# Mutating a minibinder at its interface with PhnG

The target was bacterial alpha-D-ribose 1-methylphosphonate 5-triphosphate synthase subunit PhnG.

Target sequence: MTTTAHDIADRQRWMAILARASSAELEAAWDSLAAPPAYQVLRKPEIGLAMVRGRAGGTGNPFNLGEMTVTRCAIRLDSGVTGHCYAAGRDRKKVELAAVFDALLQADPAAPFLNELIDTLAARQAADRDRTSRKAAATKVEFFTMVRGENPK

Starting binder: QEEEEEEEYEVPANDIISDDDDDDKGYPVPTFVKKKGSNEWIPPPDKVKYRLNGITYEVEFKPLESQ

Predicted starting complex, target first:
């Protein structure tokens, strides 16, 4: 059974993964395409500041949560499918390529090359998170070991 | 005049951008949004309001540079 809710969850995943990809990774994937897709840019890669405010419970004064530099881009494939990327940072080229891959995935969600790309990006991002977590966990283990060894029971 | 206090958009629960090195601590800035009553996912507009975990978020994009 294929549903719209299932397709939405898949797009949520690849949008997050594409937004965190590096320019080098996306350029390598682009170069691997047999033929670059034709597309037009709807919104040129644009660097800006996303300002975030919040209001708890719908009452009270809004409070600033922070701000971050983001880059956004929107494109349309010749087929009419639109793709976009909205990512932290200032990398215009990355964001344009990510927007094109978003559109390609929407146009052919089962494409083996595109899904392998997303899985490869996800694996690298997970490895980066594991390295950071192992570093943090190793620090915690060293801390806990020193504390426990100092006061054994 | 338009009422900006109403919720017009839905956001994916796990679609949050971090501007730091930790994905778990990102700001609640969605990468795409959906209008209520629509099945069309669009890039975030310059101003977007949504509710997540009991907090109403307002995100405003301001360009720093233009081509």
């Amino acid at each position: 059974m294929t549903t719209t809710a299932h397709d939405i969850a898949d797009r949520q995943r690849w949008m997050a993964i594409l937004a965190r990809a590096s320019s080098a990774e996306l350029e390598a994937a682009w170069d691997s395409l047999a033929a670059p897709p034709a597309y037009q840019v709807l919104r040129k890669p644009e660097i800006g500041l996303a300002m975030v405010r919040g209001r708890a419970g719908g009452t009270g004064n809004p409070f600033n949560l922070g701000e971050m530099t983001v880059t956004r881009c929107a494109i349309r494939l010749d087929s009419g499918v639109t793709g976009h990327c909205y990512a932290a940072g200032r990398d215009r080229k990355k964001v344009e390529l990510a927007a094109v891959f978003d559109a390609l995935l929407q146009a052919d969600p089962a494409a083996p090359f595109l899904n392998e790309l997303i899985d490869t990006l996800a694996a690298r991002q997970a490895a980066d998170r594991d390295r950071t977590s192992r570093k943090a966990a190793a620090t915690k283990v060293e801390f806990f070991t020193m504390v426990r060894g100092e006061n054994p029971k | 005049q338009e009422e900006e206090e109403e919720e017009e958009y839905e956001v994916p629960a796990n679609d949050i951008i971090s501007d730091d090195d930790d994905d778990d601590k990102g700001y609640p800035v969605p990468t795409f949004v959906k209008k209520k009553g629509s099945n069309e996912w669009i890039p975030p507009p310059d101003k977007v309001k949504y509710r997540l975990n009991g907090i109403t978020y307002e995100v405003e994009f301001k360009p720093l540079e233009s081509q």

Every structure and binding outcome here came from computation rather than experiment.

## Loops facing the target's helix and sheet

The first variant changed binder phenylalanine 32 to isoleucine. Phe32 had rested against Arg11, Gln12 and Met15 on a target helix. The predicted binding call was no change, so the starting design remained the incumbent. Ile32 reached only Met15, suggesting that the ring's wider coverage was dispensable.

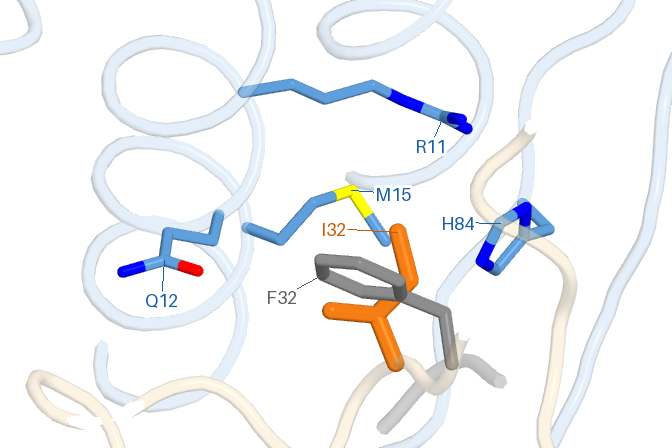
Phenylalanine 32 to isoleucine near Arg11, Gln12, Met15 and His84, with the old side chain gray, the new one orange and target residues blue. Dashes in these pictures mark polar contacts in a single prediction; the text follows the consensus of the predictions, so the two can differ.

Mutating glutamate 5 to lysine altered a loop residue with no lasting target contact. Computed against the incumbent, the outcome was flat for binding. Lys5 also stayed clear, which probably made the charge reversal irrelevant.

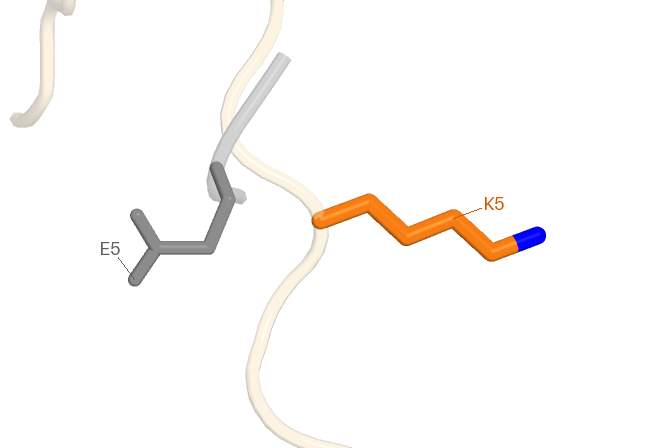
Glutamate 5 to lysine, with the old binder overlaid on the new pose and no target residue nearby.

The next variant combined asparagine 14 to glutamate, aspartate 15 to asparagine, proline 63 to serine and glutamate 65 to aspartate. Asn14 had grazed target Gln12, Pro63 had leaned on target Glu46, and the others had lacked steady contacts. Predicted binding was enhanced, and this became the incumbent.

Glu14 formed a backbone hydrogen bond to target Arg20, while Asn15 bonded to the backbone of target Gln12. Ser63, with a hydroxyl that proline lacks, hydrogen-bonded to target Glu46. Asp65 bonded to the target's Ile47 backbone and formed a salt bridge with its Arg92. These polar links plausibly helped, though no single mutation could be credited.

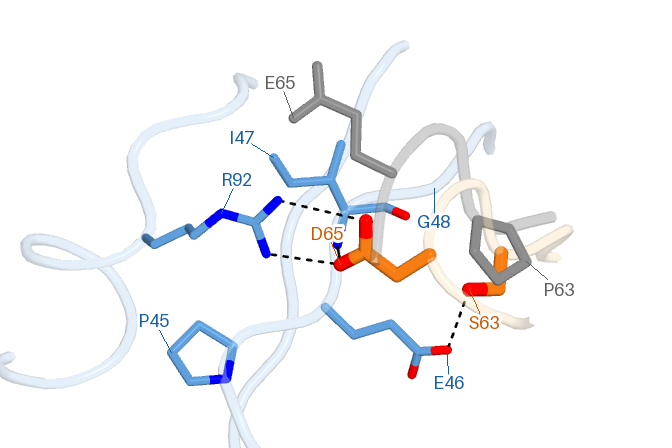
Glutamate 65 to aspartate and proline 63 to serine, beside target Pro45, Glu46, Ile47, Gly48 and Arg92.

Isoleucine 17 to aspartate replaced a side chain nestled against target Met68, Ala87 and Ala88. This binder was predicted to engage the target less tightly than the incumbent. Asp17 merely brushed target Arg20, and the hydrogen bonds from binder positions 14 and 15 disappeared. A carboxylate is costly to strip of water and probably could not settle on that nonpolar patch.

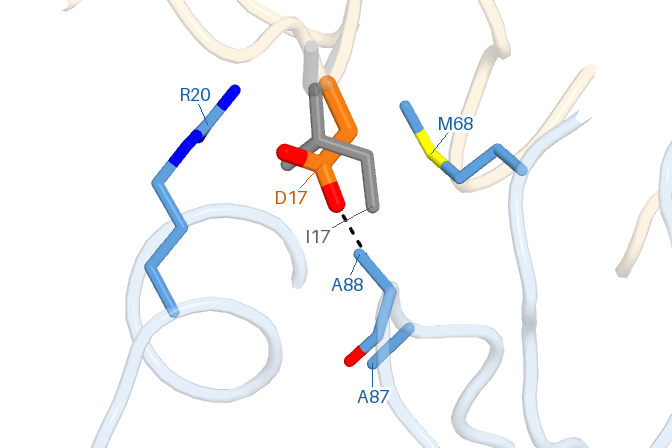
Isoleucine 17 to aspartate, with target Arg20, Met68, Ala87 and Ala88.

Proline 44, which lay against target Tyr86, was mutated to leucine. Calculations indicated that this disfavored complex formation. Leu44 kept the contact and added a backbone hydrogen bond to Tyr86, but binder Thr31, Phe32 and Phe61 lost contacts with target Ala19, Gln12 and Tyr86, respectively. Proline's rigid ring may have helped position these surroundings.

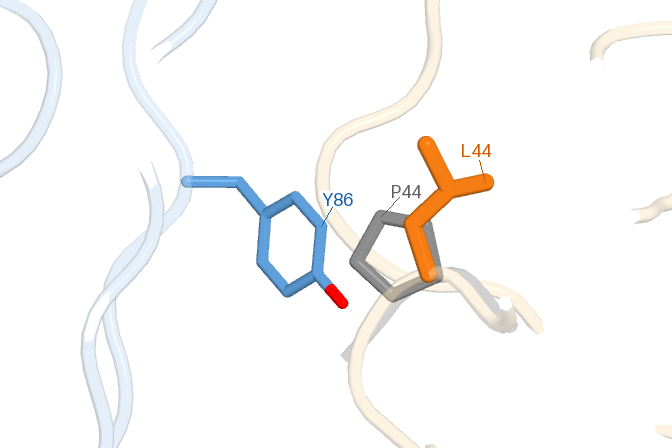
Proline 44 to leucine beside target Tyr86.

## Side chains around the target's sheet and helix

Tyrosine 57 to asparagine altered the binder's second strand where it touched target Leu65. The predicted binding call was a large loss. No reliable bound arrangement emerged, so the new contacts were unknown. A small amide probably could not replace the ring's broad hydrophobic surface.

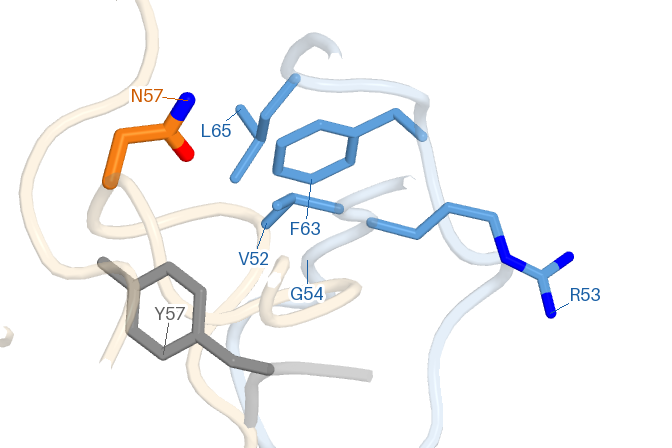
Tyrosine 57 to asparagine, overlaid on the earlier pose near target Val52, Arg53, Gly54, Phe63 and Leu65.

Another variant changed phenylalanine 32 to tyrosine, at its contact with target Arg11, Gln12 and Met15. The computed outcome was level with the incumbent. Tyr32 retained those partners, and its hydroxyl apparently added nothing useful.

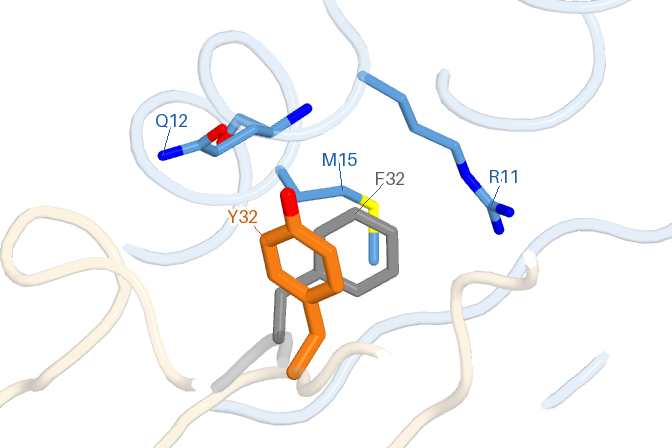
Phenylalanine 32 to tyrosine against target Arg11, Gln12 and Met15.

Aspartate 46 to asparagine neutralized the binder's side of a salt bridge with target Arg72. Modelled binding was preserved. Asn46 hydrogen-bonded to the same arginine, suggesting that a neutral polar partner sufficed.

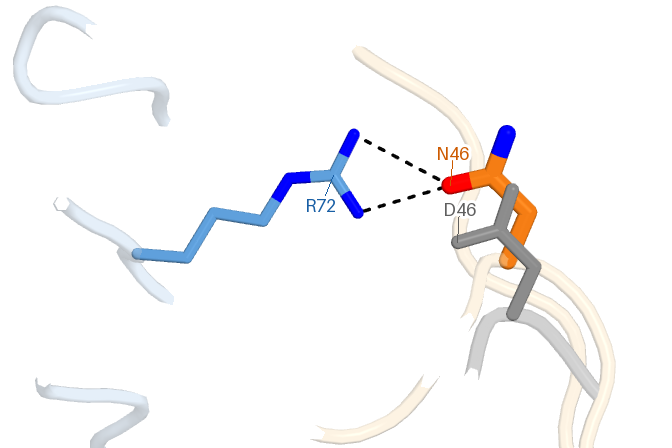
Aspartate 46 to asparagine beside target Arg72.

Valine 29 to phenylalanine enlarged a residue touching target Ala50 and Met68. The binder was expected to hold the target less tightly than the incumbent. Phe29 additionally reached target Val70 and Tyr86, but binder Tyr27, Thr31 and Phe61 lost contacts with target Val52, Ala19 and Tyr86, respectively. The ring likely crowded its neighbors, showing how one residue can gain contacts at the interface's expense.

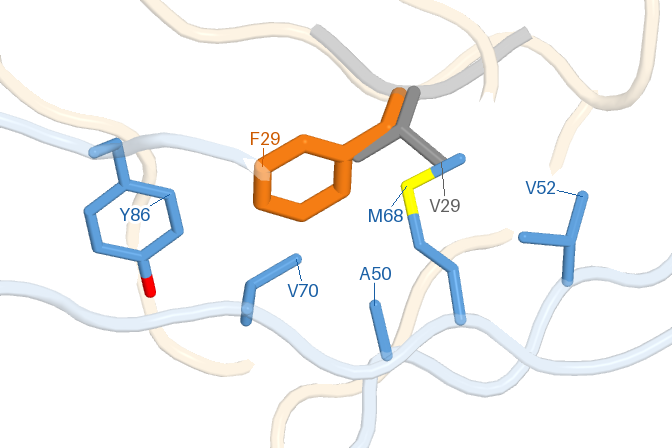
Valine 29 to phenylalanine among target Ala50, Val52, Met68, Val70 and Tyr86.

Glutamate 14 to asparagine restored the original residue where the binder's backbone bonded to target Arg20. Calculations indicated that the reversion disfavored complex formation. Asn14 lost that bond and only skimmed target Ala16, while binder Thr31 traded its packing for a backbone bond to target His84. The loop may have settled less favorably.

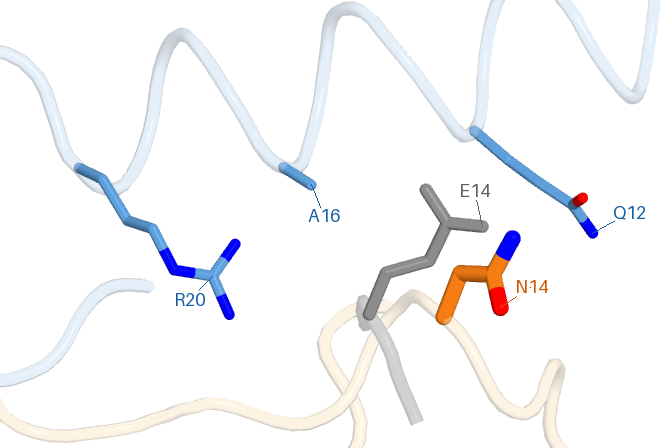
Glutamate 14 to asparagine near target Gln12, Ala16 and Arg20.

## The paired strands and their flanking loops

One variant combined glutamate 14 to alanine, proline 43 to glutamate, glutamate 58 to histidine and valine 59 to isoleucine. On the target, Glu14 had bonded to Arg20, Pro43 had touched His84, Glu58 had formed salt bridges with Arg53 and Arg55, and Val59 had contacted Ala50 and Val52. The predicted binding call was no change.

Ala14 lost its bond, His58 kept only backbone pairing with target Arg53, and Ile59 touched only target Val52. Glu43 gained a salt bridge with target Arg43. Either gains offset losses, or the lost bond at position 14 mattered less than the reversion had suggested.

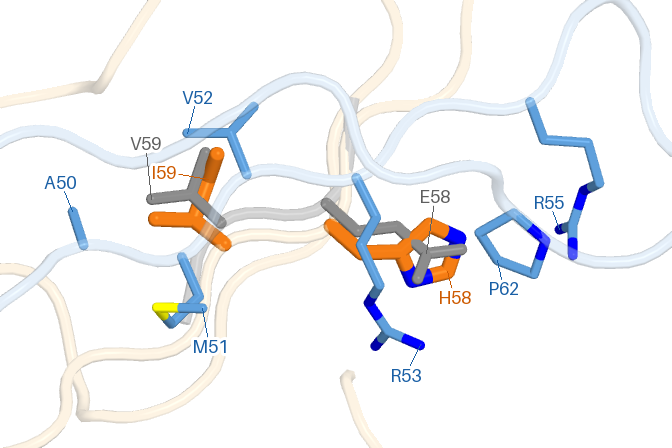
Glutamate 58 to histidine and valine 59 to isoleucine, with target Ala50, Met51, Val52, Arg53, Arg55 and Pro62.

Glutamate 58 to serine changed only the strand residue bridging target Arg53 and Arg55. Computed against the incumbent, binding was flat. Ser58 gave up the salt bridges but kept the backbone pairing with Arg53. Exposed charge pairs compete with water, which may explain their small contribution.

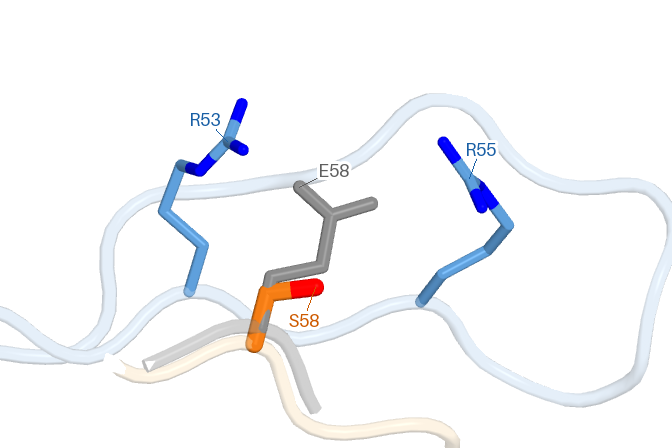
Glutamate 58 to serine beside target Arg53 and Arg55.

Leucine 64 to phenylalanine altered a residue that lay along target Ile47, Gly48 and Leu49 and paired with Ile47's backbone. Predicted binding was preserved. Phe64 kept these interactions, so the site seemed to accept either hydrophobic shape.

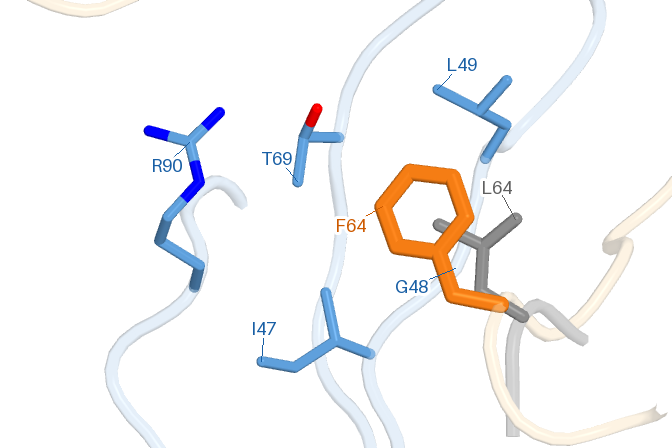
Leucine 64 to phenylalanine near target Ile47, Gly48, Leu49, Thr69 and Arg90.

Isoleucine 17 to glutamate, proline 44 to leucine, phenylalanine 61 to tyrosine and aspartate 65 to glutamate came together. On the target, Ile17 had covered Met68, Ala87 and Ala88, Pro44 had touched Tyr86, Phe61 had contacted Glu46, Gly48, Val70, Arg72 and Tyr86, and Asp65 had bonded to Ile47 and Arg92. This binder was predicted to engage far less tightly than the incumbent.

The pose shifted, leaving Glu17 with only glancing contacts. Tyr61 hydrogen-bonded to the target backbone at Glu46 and Gly48, Leu44 bonded to target Tyr86, and Glu65 retained its predecessor's bonds. Leu44 and an acid at position 17 had each been unfavorable alone, making them plausible contributors.

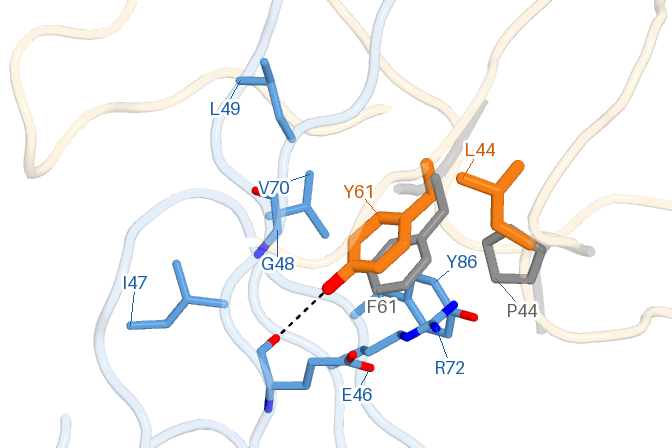
Phenylalanine 61 to tyrosine and proline 44 to leucine, with target Glu46 through Leu49, Val70, Arg72 and Tyr86.

## Around the target's helix and the binder's first strand

Threonine 31, which touched target Ala19 and Tyr86, was mutated to asparagine. Calculations indicated that this favored complex formation, and it became the incumbent. Asn31 stayed against Tyr86 and hydrogen-bonded to the backbone of target Met15, while binder Asp20 gained a salt bridge with target Arg20. The amide probably offered a polar reach that threonine lacked.

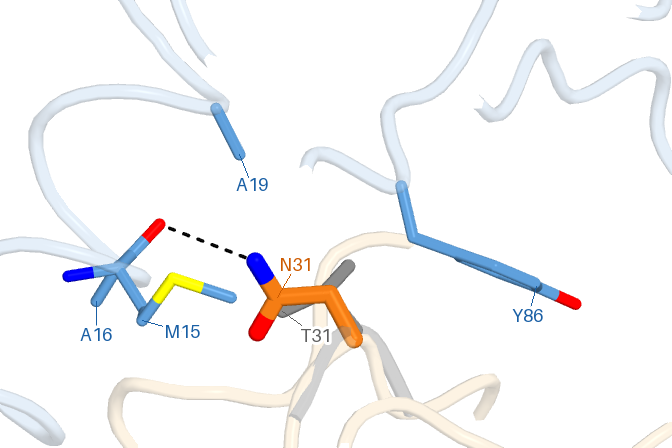
Threonine 31 to asparagine among target Met15, Ala16, Ala19 and Tyr86.

Tyrosine 50 to phenylalanine removed a hydroxyl from a first-strand residue with no persistent target contact. The predicted binding call was a gain, and the mutation was carried forward. Phe50 made no steady contact either, so the contacts did not explain the result.

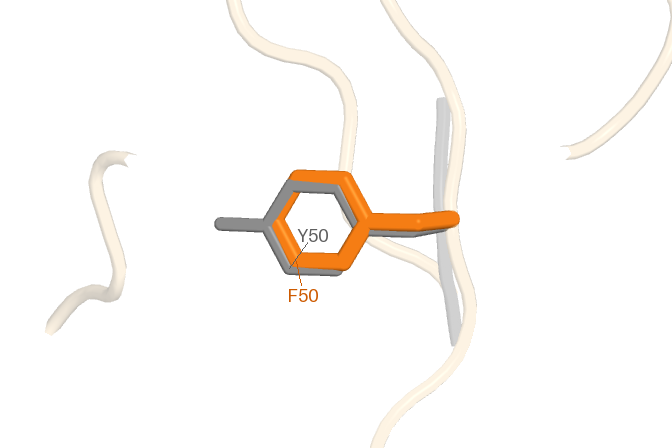
Tyrosine 50 to phenylalanine, with no target residue close enough to draw.

Another variant joined isoleucine 17 to serine, asparagine 31 to aspartate, aspartate 46 to glutamate and glutamate 58 to valine. On the target, Ile17 had covered Tyr86, Ala87 and Ala88, Asn31 had bonded to the Met15 and Tyr86 backbones, and Asp46 and Glu58 had formed salt bridges with Arg72 and Arg53, respectively. The computed outcome was strongly negative for binding.

Ser17 lost contact, and Asp31 exchanged its bonds to the backbone for a salt bridge with target Arg20. Glu46 kept its bridge and Val58 its strand pairing. Losing hydrophobic cover and the amide's hydrogen donor offered a likely explanation, though neither was isolated.

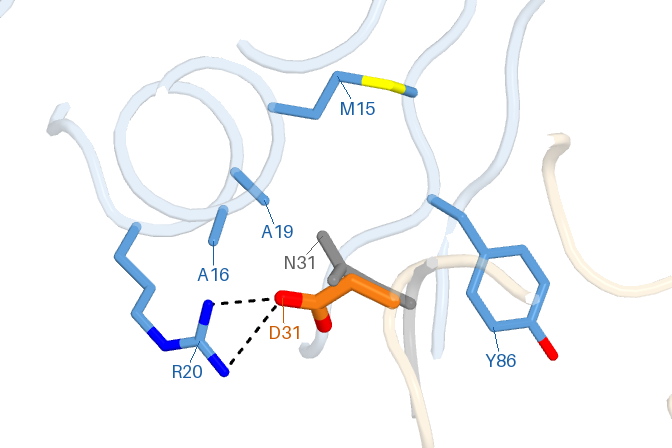
Asparagine 31 to aspartate near target Met15, Ala16, Ala19, Arg20 and Tyr86.

Glutamate 14 to glutamine accompanied phenylalanine 32 to tryptophan, proline 44 to lysine and aspartate 65 to glutamate. On the target, Glu14 had bonded to Gln12 and Arg20, Phe32 had covered Arg11, Gln12 and Met15, Pro44 had touched Tyr86, and Asp65 had contacted Glu46 and Ile47. Predicted binding was greatly diminished.

Gln14 lost its bonds, Trp32 left target Gln12, and binder Asp20 lost its salt bridge. Lys44 bonded to target Tyr86 and Glu65 bridged to target Arg92, evidently without compensating. A looser grip on the helix may have contributed, but the blame could not be apportioned.

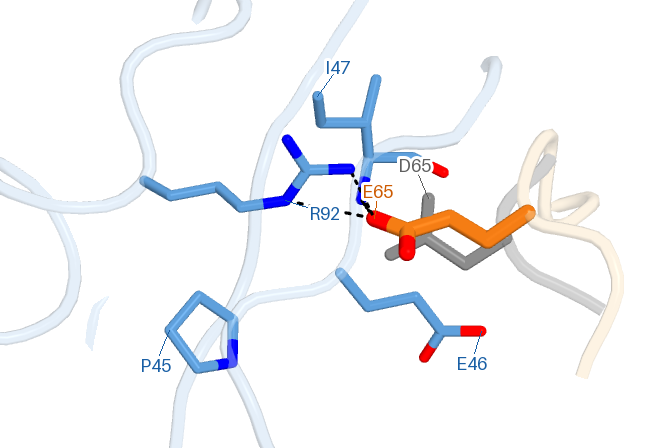
Aspartate 65 to glutamate beside target Pro45, Glu46, Ile47 and Arg92.

Isoleucine 16 to leucine altered a residue whose backbone bonded to target Arg20. The binder was predicted to engage less tightly than the incumbent. Leu16 kept that bond, and some contacts appeared elsewhere, but binder Asp20 lost target Arg20 and binder Tyr27 lost its bond to target Glu67's backbone. Isoleucine's branching near the backbone may have steadied the loop.

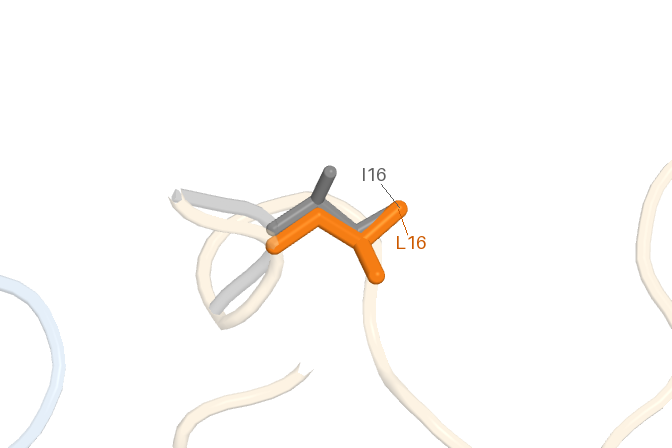
Isoleucine 16 to leucine, with no target residue close enough to draw.

## The interface as a whole

The best design carried Glu14, Asn15, Asn31, Phe50, Ser63 and Asp65. It was predicted to bind far better than the start, with a confidently modelled interface.

Final binder: QEEEEEEEYEVPAENIISDDDDDDKGYPVPNFVKKKGSNEWIPPPDKVKFRLNGITYEVEFKSLDSQ

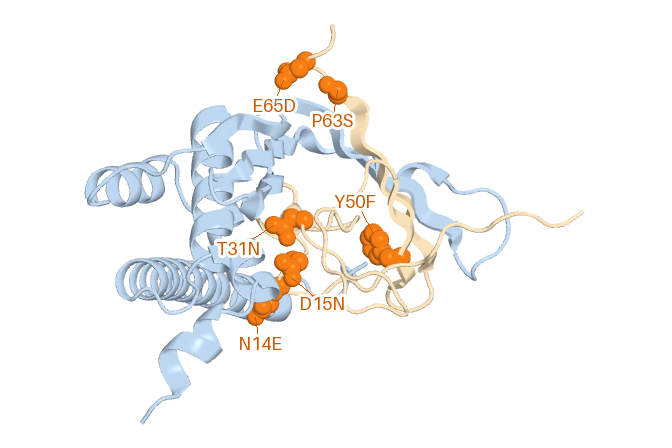
The final complex, with the target pale blue, the binder pale orange and side chains differing from the start as orange spheres.

The predictions favored a binder strand, around positions 56 to 64, pairing backbone to backbone with target residues 47 to 55. Nonpolar support came from Tyr57 against target Leu65, a hydrophobic residue at 17 near target Ala87 and Ala88, a compact one at 29 against target Met68, and Phe61 over target Val70.

They also favored Glu14, Asn15 and Asn31 hydrogen-bonding to the target helix, Ile16 and Pro44 in the loops, and, for unclear reasons, Phe50. Ser63 and Asp65 supplied polar contacts at the strand's end, although their separate value was untested. Positions 32, 46, 58 and 64 tolerated some substitution.

The predictions argued against charged or small polar residues at 17, a small polar one at 57, bulk at 29, and replacing Pro44, even when the replacement made new contacts.